# Replacements in an antibody Fv modelled against ThiS

Target, thiamine biosynthesis protein ThiS from Verrucomicrobiales: MITLTINGEQQKVVKELSLGSLLINLGLGEKPVVVELNRQALSPSEFEEKILNDGDELEIITIAAGG

Starting Fv, heavy and light variable domains: VH: QVQLVQSGAEVRKPGASVKVSCKASGDTSKLNADSWVRQAPGQGLEWMGSIYPVIDYIAYAQKFQGRVTITADESTSTAYMELSSLRSEDTAIYYCARLNIRDSSFDSWGKGTLVTVSS VL: DIQMTQSPSTLSASIGDRVTITCRASEGISDELAWYQQKPGKAPKLLIYKASSLQSGAPSRFSGSGSGTDFTLTISSLQPDDFATYYCQQSFDFPLTFGGGTKLEIK

Predicted complex (target, then binder):
Amino acid sequence: MITLTINGEQQKVVKELSLGSLLINLGLGEKPVVVELNRQALSPSEFEEKILNDGDELEIITIAAGG
Amino acid sequence: QVQLVQSGAEVRKPGASVKVSCKASGDTSKLNADSWVRQAPGQGLEWMGSIYPVIDYIAYAQKFQGRVTITADESTSTAYMELSSLRSEDTAIYYCARLNIRDSSFDSWGKGTLVTVSS
Amino acid sequence: DIQMTQSPSTLSASIGDRVTITCRASEGISDELAWYQQKPGKAPKLLIYKASSLQSGAPSRFSGSGSGTDFTLTISSLQPDDFATYYCQQSFDFPLTFGGGTKLEIK
């Protein structure tokens, strides 16, 4: 297990989880979202390839879609 | 501060197209959407669409779907809005505005471009 | 579509008055509401974002409140520069929509 900070709240997830898989687990897999990983904005093409590490800080912004 | 400079006023016949430009200068974050809002004479504000370059996403108001095309050229920091099949009710001031994605608000506006559609 | 209903549509007031303008969303929009000021011949200007946050450079006499469906813009002591039209706008869901506006006039 690794610990992430997502929108200011800590969560534990499995090792070697991709950002794309995290978004699916959060119910955001088909929604337009902006993701900052450690204060760096990522393009959607990076989501499946980006492997999350212990202590990663994520800011996930839904740009519209009923919250 | 971001400054938005729009192209000049346009006159068109019904059925024609118009393309308005919006050049951004100053401090530019990637967490903005280039947006277009119009205002008919004596009327309120109407959002037409936004392009979100950070995620390569475009949203259009359904009312304009099929007639509006929003594009951006990052090399010149310029956004464009093209409206086709013009009607007299499309006569309006067309504003470009910068949507701050984090704050969910239009924090910078161009001065507007008057588009007049008349026979 | 989320409809934004402003009231009143026109408001007459005197310099020094406390002014309140309301905005109601047709469904819950959390705090995803902004307020704009527009003077004749000028572009709108952002005053309040996220329902209650004052935009940098906006006068401190402006304040916003509300969450969900009911929102209020307050001017604590009306100044001559405040006679304008005010719009609310939601960013909760597409299409982004504005209220119909409130014209604030000299009494």
């Amino acid at each position: 297990m690794i610990t992430l900070t997502i929108n200011g709240e800590q969560q534990k997830v499995v090792k070697e989880l991709s950002l794309g898989s995290l978004l699916i687990n959060l119910g955001l897999g088909e929604k337009p979202v902006v993701v900052e990983l450690n204060r760096q904005a990522l393009s959607p093409s990076e989501f499946e390839e980006k492997i999350l590490n212990d202590g990663d800080e994520l800011e996930i912004i839904t740009i519209a879609a009923g919250g | 501060q971001v400054q938005l400079v729009q192209s000049g006023a346009e006159v068109r016949k019904p059925g024609a197209s118009v393309k308005v430009s919006c050049k951004a200068s100053g401090d530019t974050s990637k967490l903005n959407a280039d947006s277009w809002v119009r205002q008919a004479p004596g009327q309120g504000l109407e959002w037409m669409g936004s392009i979100y370059p950070v995620i390569d996403y475009i949203a259009y108001a359904q009312k304009f779907q099929g007639r509006v095309t929003i594009t951006a050229d990052e090399s010149t920091s310029t956004a464009y809005m093209e409206l086709s099949s013009l009607r007299s009710e499309d006569t309006a001031i067309y504003y470009c505005a910068r949507l701050n994605i984090r704050d969910s608000s239009f924090d910078s506006w161009g001065k507007g471009t008057l588009v007049t559609v008349s026979s | 579509d989320i409809q934004m209903t402003q009231s009143p549509s026109t408001l007459s007031a005197s310099i020094g008055d406390r002014v309140t303008i309301t905005c109601r969303a047709s469904e819950g929009i959390s705090d995803e509401l902004a307020w704009y000021q527009q003077k004749p011949g000028k572009a709108p200007k952002l005053l309040i974002y996220k329902a209650s946050s004052l935009q940098s450079g906006a006068p401190s006499r402006f304040s916003g409140s509300g969450s969900g469906t009911d929102f209020t813009l307050t001017i604590s002591s009306l100044q001559p520069d405040d006679f304008a039209t005010y719009y609310c706008q939601q960013s909760f869901d597409f299409p982004l929509t504005f209220g119909g506006g409130t014209k604030l006039e000299i009494k």

The site combined a largely nonpolar patch (target P32, V33, V34, P44 and I63), the acidic E36 and the small residues of the tail, A64 to G67. Heavy-chain CDR-H2 covered the patch, heavy-chain L31 and R102 met target E36, and light-chain F92 and F94 lay against the tail.

Every structure here, and every verdict on binding, was computed rather than measured. Each mutant was built on and compared with the best design so far, the incumbent. Numbering is sequential along each chain.

## Heavy-chain I to F at position 101; light-chain D to T at 93 and F to Y at 94

With these replacements, predicted binding went down. Heavy-chain I101 had rested on target V34, and light-chain F94 on target A64. Both became bulkier, but the mutant could not be placed reliably, so any crowding was conjecture.

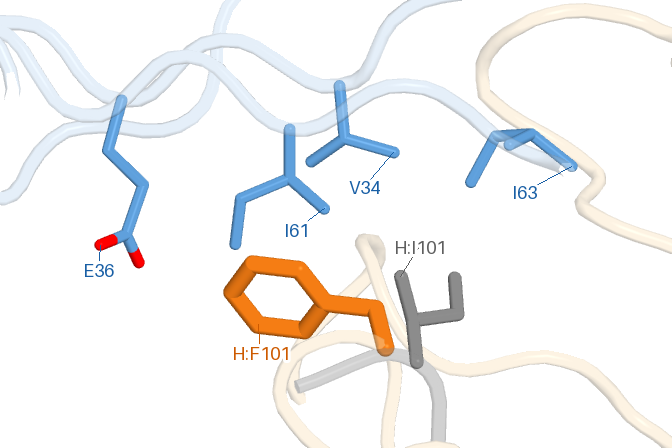
Heavy-chain I to F at position 101 beside target V34, E36, I61 and I63, with the old side chain gray, the new one orange and the target's residues blue. Here and below, any dashes link polar atoms that lie close in one sampled model; the text follows the consensus of the predictions, so the two can differ.

## Heavy-chain L to F at position 31 and Y to Q at 52; light-chain D to E at 93

Carrying these, the Fv was probably a far weaker binder than the incumbent. Heavy-chain L31 had touched target E36, and heavy-chain Y52 had covered target I63. No dependable arrangement emerged, though polar glutamine would plausibly cover isoleucine less well than a ring.

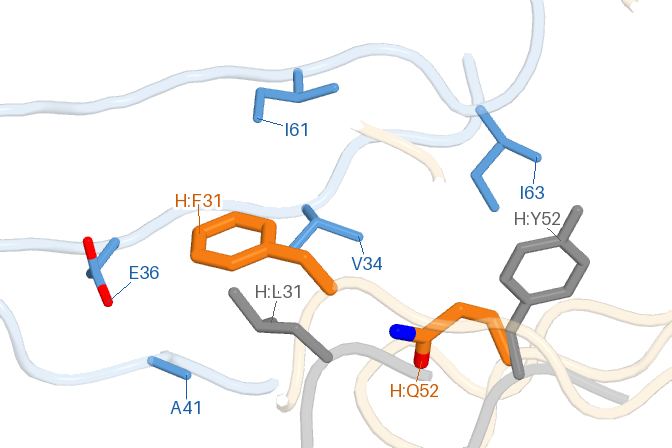
Heavy-chain L to F at 31 and Y to Q at 52, with target V34, E36, A41, I61 and I63.

## Heavy-chain I to Y at position 55 and Y to L at 57; light-chain S to N at 91 and D to T at 93

This interface was likely worse than the incumbent's. Heavy-chain I55 had nestled among target P32, V33, V34, P44 and I63, with heavy-chain Y57 also on P32. Tyrosine may have been too large for position 55, but the binding geometry was uncertain.

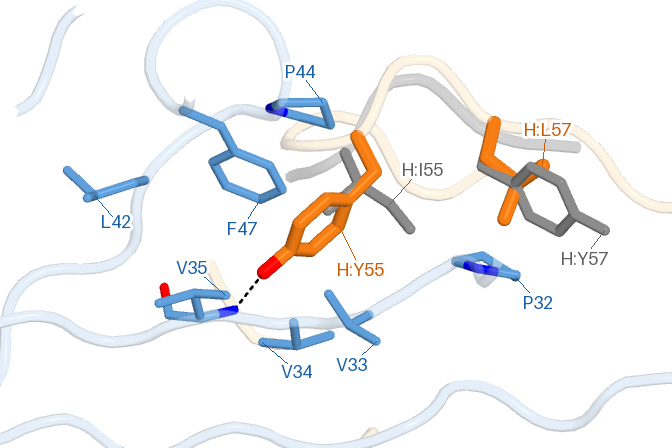
Heavy-chain I to Y at 55 and Y to L at 57, with target P32, V33, V34, V35, L42, P44 and F47.

## Heavy-chain V to K at position 54; light-chain S to K at 91, F to L at 92 and F to L at 94

Predicted binding fell steeply. The mutant put a charge where heavy-chain V54 had met target V34 and removed both light-chain rings from the tail. Either could have hurt, and no trustworthy complex was available to distinguish them.

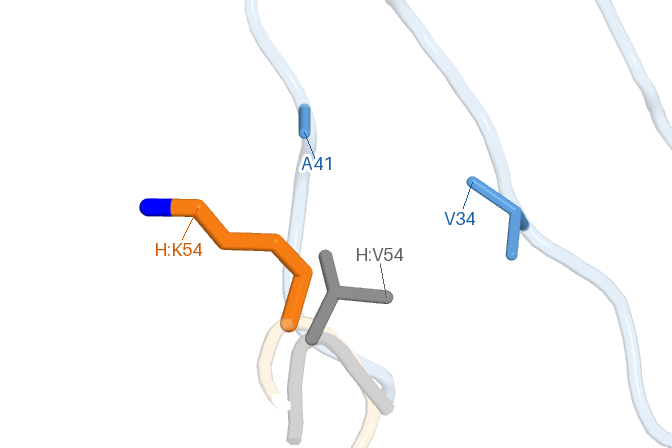
Heavy-chain V to K at 54, with target V34 and A41.

## Heavy-chain I to V at position 101; light-chain F to S at 92

With this pair, the Fv probably bound more weakly. Both replacements shrank nonpolar side chains that had touched the target, at V34 and at G66 and G67 respectively. Lost surface was a plausible cause, although the mutant's position was unresolved.

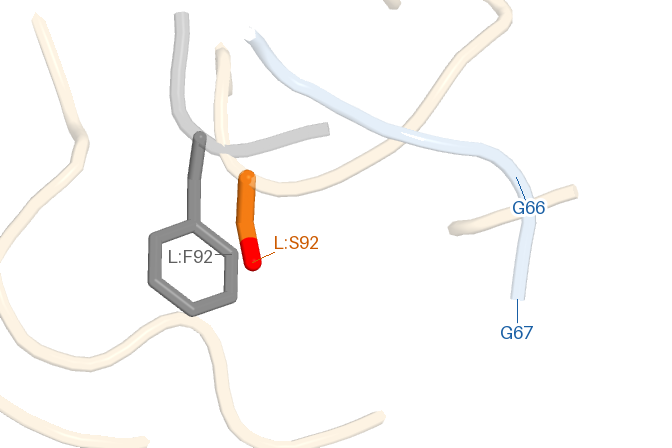
Light-chain F to S at 92, with target G66 and G67.

## Heavy-chain N to H at position 32 and V to L at 54; light-chain F to Y at 92 and D to S at 93

This interface was likely better, and the mutant became the incumbent. Light-chain Y92 still lay on target G66 and now formed backbone-to-backbone hydrogen bonds with A65 and G66. These did not involve its new hydroxyl, suggesting that loop and tail had settled together differently.

Heavy-chain L54 met target S43 instead of V34, which heavy-chain L31 picked up. Light-chain S93 only brushed the tail, and heavy-chain H32 made no lasting contact. No single replacement could be credited.

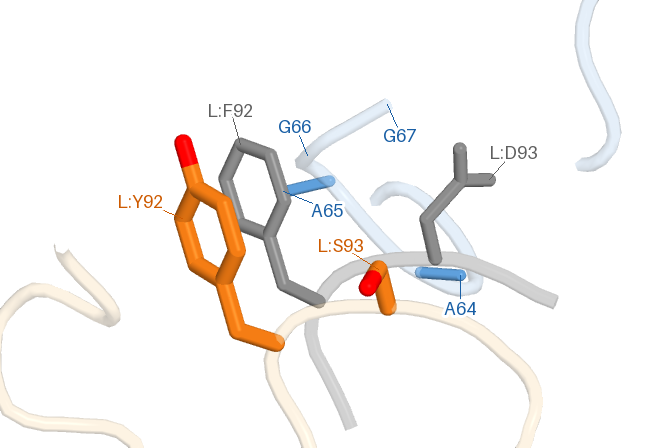
Light-chain F to Y at 92 and D to S at 93, with target A64, A65, G66 and G67.

## Heavy-chain Y to W at position 52; light-chain Y to A at 92

Predicted binding declined. Heavy-chain W52 kept the contact with target I63, whereas light-chain A92 merely grazed target A65 and G66, without the hydrogen bonds. Alanine has the same backbone groups, so the ring may have helped hold them in register. Heavy-chain L31 also left target V34.

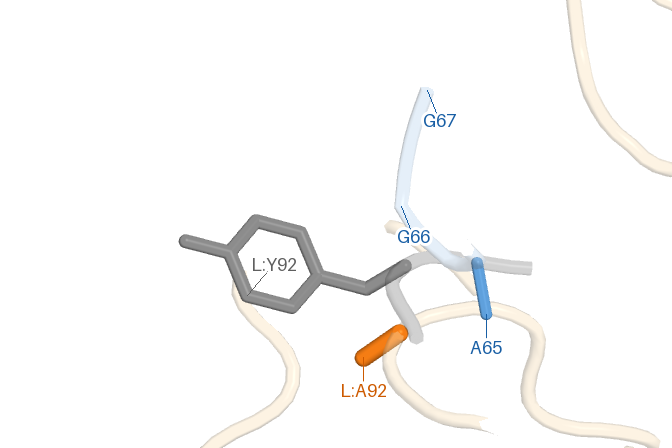
Light-chain Y to A at 92, with target A65, G66 and G67.

## Heavy-chain I to L at position 55; light-chain S to T at 93

So altered, the Fv was probably a weaker binder. Heavy-chain L55 kept most of isoleucine's partners but lost target P32, while light-chain T93 stayed peripheral. Heavy-chain L31 lost target V34, and light-chain F94 lost target I63. Leucine branches farther from the backbone than isoleucine, which may have changed the fit.

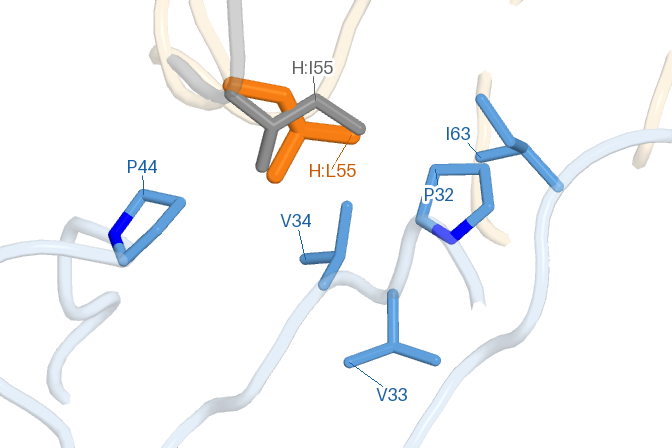
Heavy-chain I to L at 55, with target P32, V33, V34, P44 and I63.

## Heavy-chain Y to S at position 52 and R to H at 102

This interface was likely far worse, and no convincing complex formed in the model. Serine offered little to cover target I63. Histidine, shorter than arginine and mostly neutral, was unlikely to preserve the salt bridge with target E36.

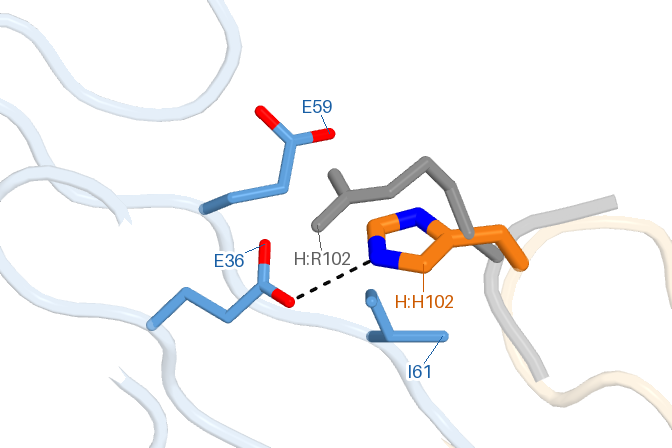
Heavy-chain R to H at 102, with target E36, E59 and I61.

## Heavy-chain D to M at position 103; light-chain L to F at 96

Predicted binding rose, and both replacements were carried forward. Neither old residue had steadily touched the target; heavy-chain M103 did not either, and light-chain F96 only skimmed target A64. Light-chain Y92 gained packing against target A65, while heavy-chain Y57 lost target I63. These shifts explained little, so the benefit may have been indirect.

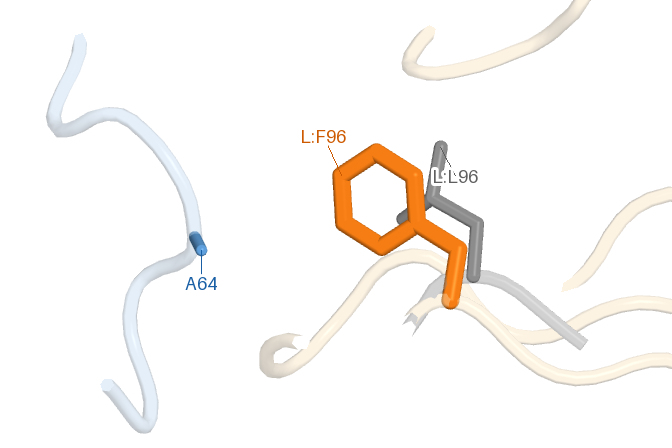
Light-chain L to F at 96, with target A64.

## Heavy-chain L to I at position 31 and I to L at 55; light-chain S to I at 93

Carrying these, the Fv probably bound far more weakly. Heavy-chain I31 retained target V34 and E36, and heavy-chain L55 kept its neighbours and added target I63. Light-chain 93, which by then touched target G66 and G67, kept only G66. The contacts did not account for so large a drop.

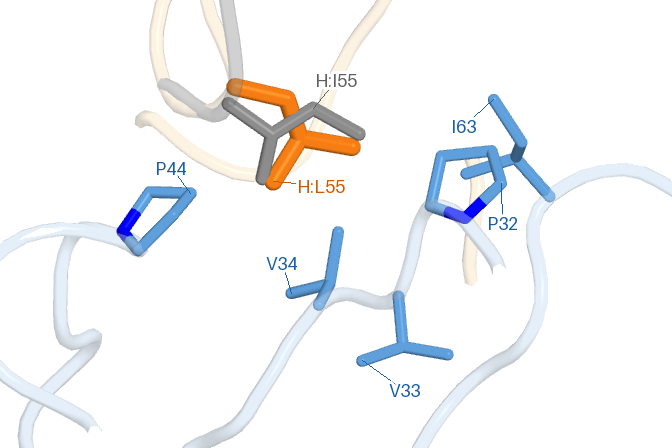
Heavy-chain I to L at 55, with target P32, V33, V34, P44 and I63.

## Heavy-chain Y to A at position 52, L to V at 54 and Y to W at 57

This interface was likely much poorer. Heavy-chain A52 no longer reached target I63, and heavy-chain V54 grazed only target P44. Heavy-chain I55 lost target P32 and V33, and heavy-chain L31 lost target E36. Heavy-chain W57 reached target I63 and heavy-chain R102 gained a salt bridge with target E59, evidently without compensating.

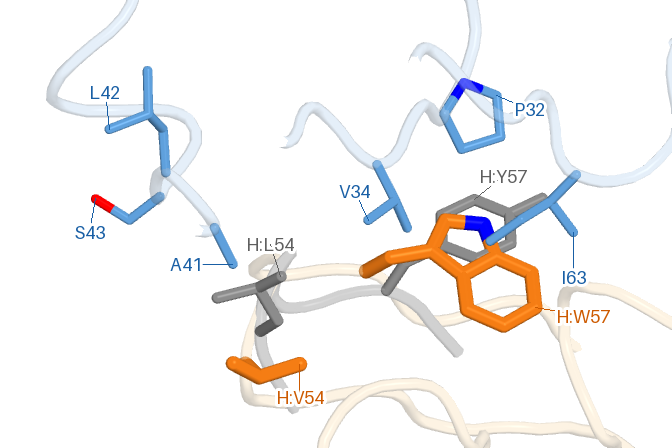
Heavy-chain L to V at 54 and Y to W at 57, with target P32, V34, A41, L42, S43 and I63.

## Heavy-chain I to V at position 55; light-chain S to V at 91

Predicted binding dropped sharply. One carbon shorter than isoleucine, heavy-chain V55 lost target P32, V33 and V34 and held only P44, suggesting that reach mattered here. Light-chain 91 gave up its faint contact with target A64, and heavy-chain I101 lost target I63.

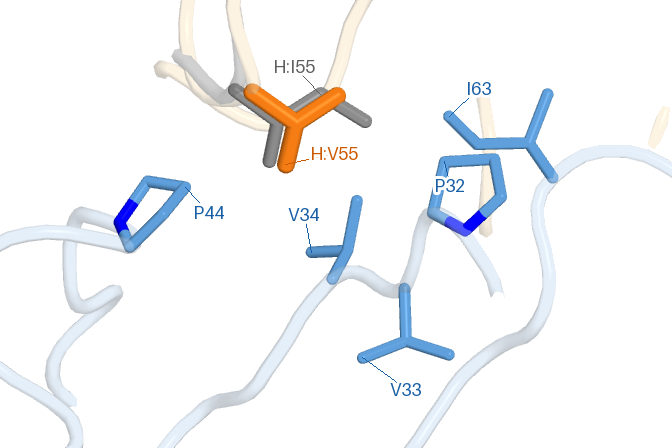
Heavy-chain I to V at 55, with target P32, V33, V34, P44 and I63.

## Heavy-chain L to S at position 31, L to K at 54 and I to D at 55

This mutant was probably a far weaker binder, and could not be positioned with confidence. Nonpolar side chains around target V34 had all become polar or charged. Burying aspartate where heavy-chain I55 had sat would presumably be especially costly.

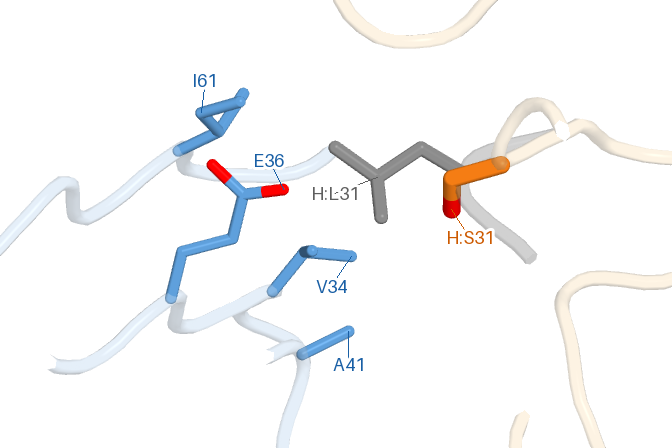
Heavy-chain L to S at 31, laid onto the earlier design's pose, with target V34, E36, A41 and I61.

## Heavy-chain L to A at position 54, I to L at 55 and R to K at 102; light-chain F to T at 94

This interface was likely far worse. Heavy-chain K102 preserved the salt bridge with target E36, but heavy-chain A54 touched little, and heavy-chain L55 and Y57 both shifted from target P32 to I63. Light-chain T94 traded packing on target I63 and A64 for hydrogen bonds to the backbone of A65 and G66, while light-chain Y92 lost A65. The new bonds apparently did not offset the losses.

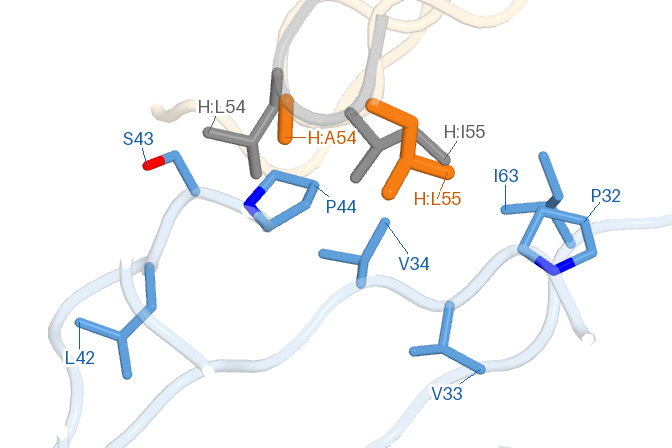
Heavy-chain I to L at 55 and L to A at 54, with target P32, V33, V34, L42, S43, P44 and I63.

## Heavy-chain L to W at position 54; light-chain F to K at 96

Predicted binding fell a long way. Heavy-chain W54 settled on target A41, where leucine had lightly touched a wider area, and light-chain K96 brushed target I63 instead of A64. Light-chain Y92 lost its hydrogen bond and packing with target G66, and heavy-chain I101 lost target I63. Added bulk or charge may have displaced the Fv.

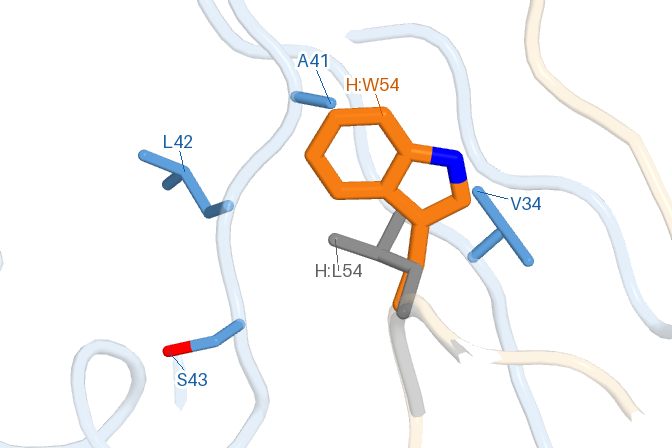
Heavy-chain L to W at 54, with target V34, A41, L42 and S43.

## Heavy-chain Y to W at position 52, I to T at 58 and S to N at 104

Carrying these, the Fv was probably a stronger binder, and it became the incumbent. Heavy-chain W52 stayed on target I63, perhaps covering it more fully. Heavy-chain 58 and 104 made no steady contact before or after, while heavy-chain L31 lost target V34 and heavy-chain I101 lost target I63. The gain could not be assigned, but it suggested that light-chain A92 had been the liability when heavy-chain W52 appeared earlier.

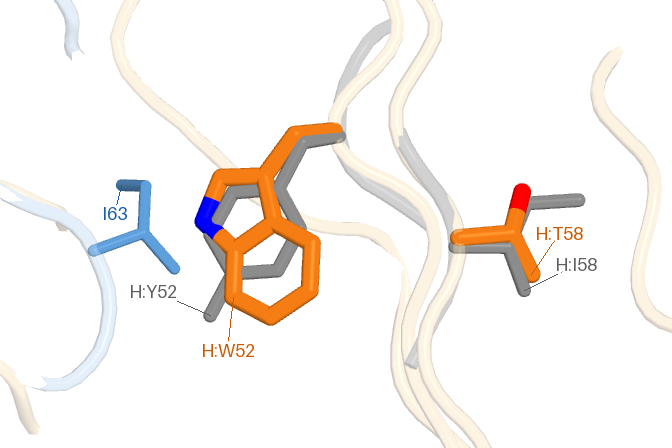
Heavy-chain Y to W at 52 and I to T at 58, with target I63.

## The final design and what ThiS asks of a binder

Best design overall: VH: QVQLVQSGAEVRKPGASVKVSCKASGDTSKLHADSWVRQAPGQGLEWMGSIWPLIDYTAYAQKFQGRVTITADESTSTAYMELSSLRSEDTAIYYCARLNIRMNSFDSWGKGTLVTVSS VL: DIQMTQSPSTLSASIGDRVTITCRASEGISDELAWYQQKPGKAPKLLIYKASSLQSGAPSRFSGSGSGTDFTLTISSLQPDDFATYYCQQSYSFPFTFGGGTKLEIK

It combined heavy-chain H32, W52, L54, T58, M103 and N104 with light-chain Y92, S93 and F96. It was predicted to bind far better than the start, through a confidently modelled interface.

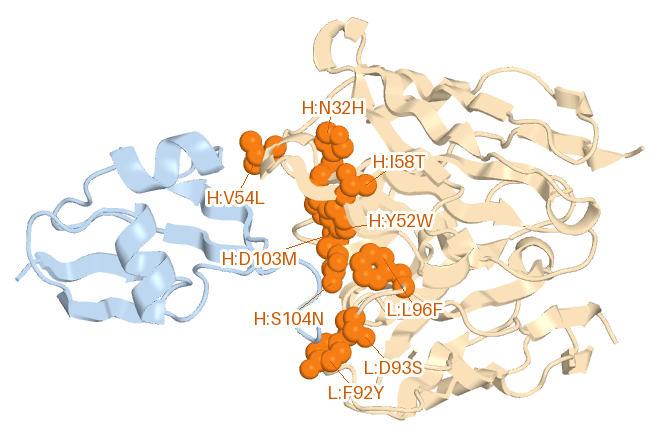
The whole final complex, with the target pale blue, the binder pale orange and side chains that differ from the start as orange spheres.

Replacements always came in groups, so preferences at single positions remained inferences. On the nonpolar patch, the predictions favored isoleucine at heavy-chain 55, against target P32, V33, V34 and P44; every mutant that replaced it fared worse, even with leucine or valine. They favored a large aromatic at heavy-chain 52 over target I63, and leucine at heavy-chain 54 beside target S43. Heavy-chain Y57, on target P32 and I63, and heavy-chain I101, on target I61, completed the cover.

At target E36, the predictions favored keeping heavy-chain L31 alongside the positive charge of heavy-chain R102. At the tail, which offers mostly backbone, they favored aromatics at light-chain 92 and 94 around a small serine at 93. Light-chain Y92 paired with the backbone of target A65 and G66, while light-chain F94 lay on target I63 and A64 and bonded to the backbone of G67.

The predictions argued against charges at heavy-chain 54 and 55 or light-chain 96, against shrinking the aromatics at heavy-chain 52 and light-chain 92 and 94, and against trading established packing for an extra polar bond.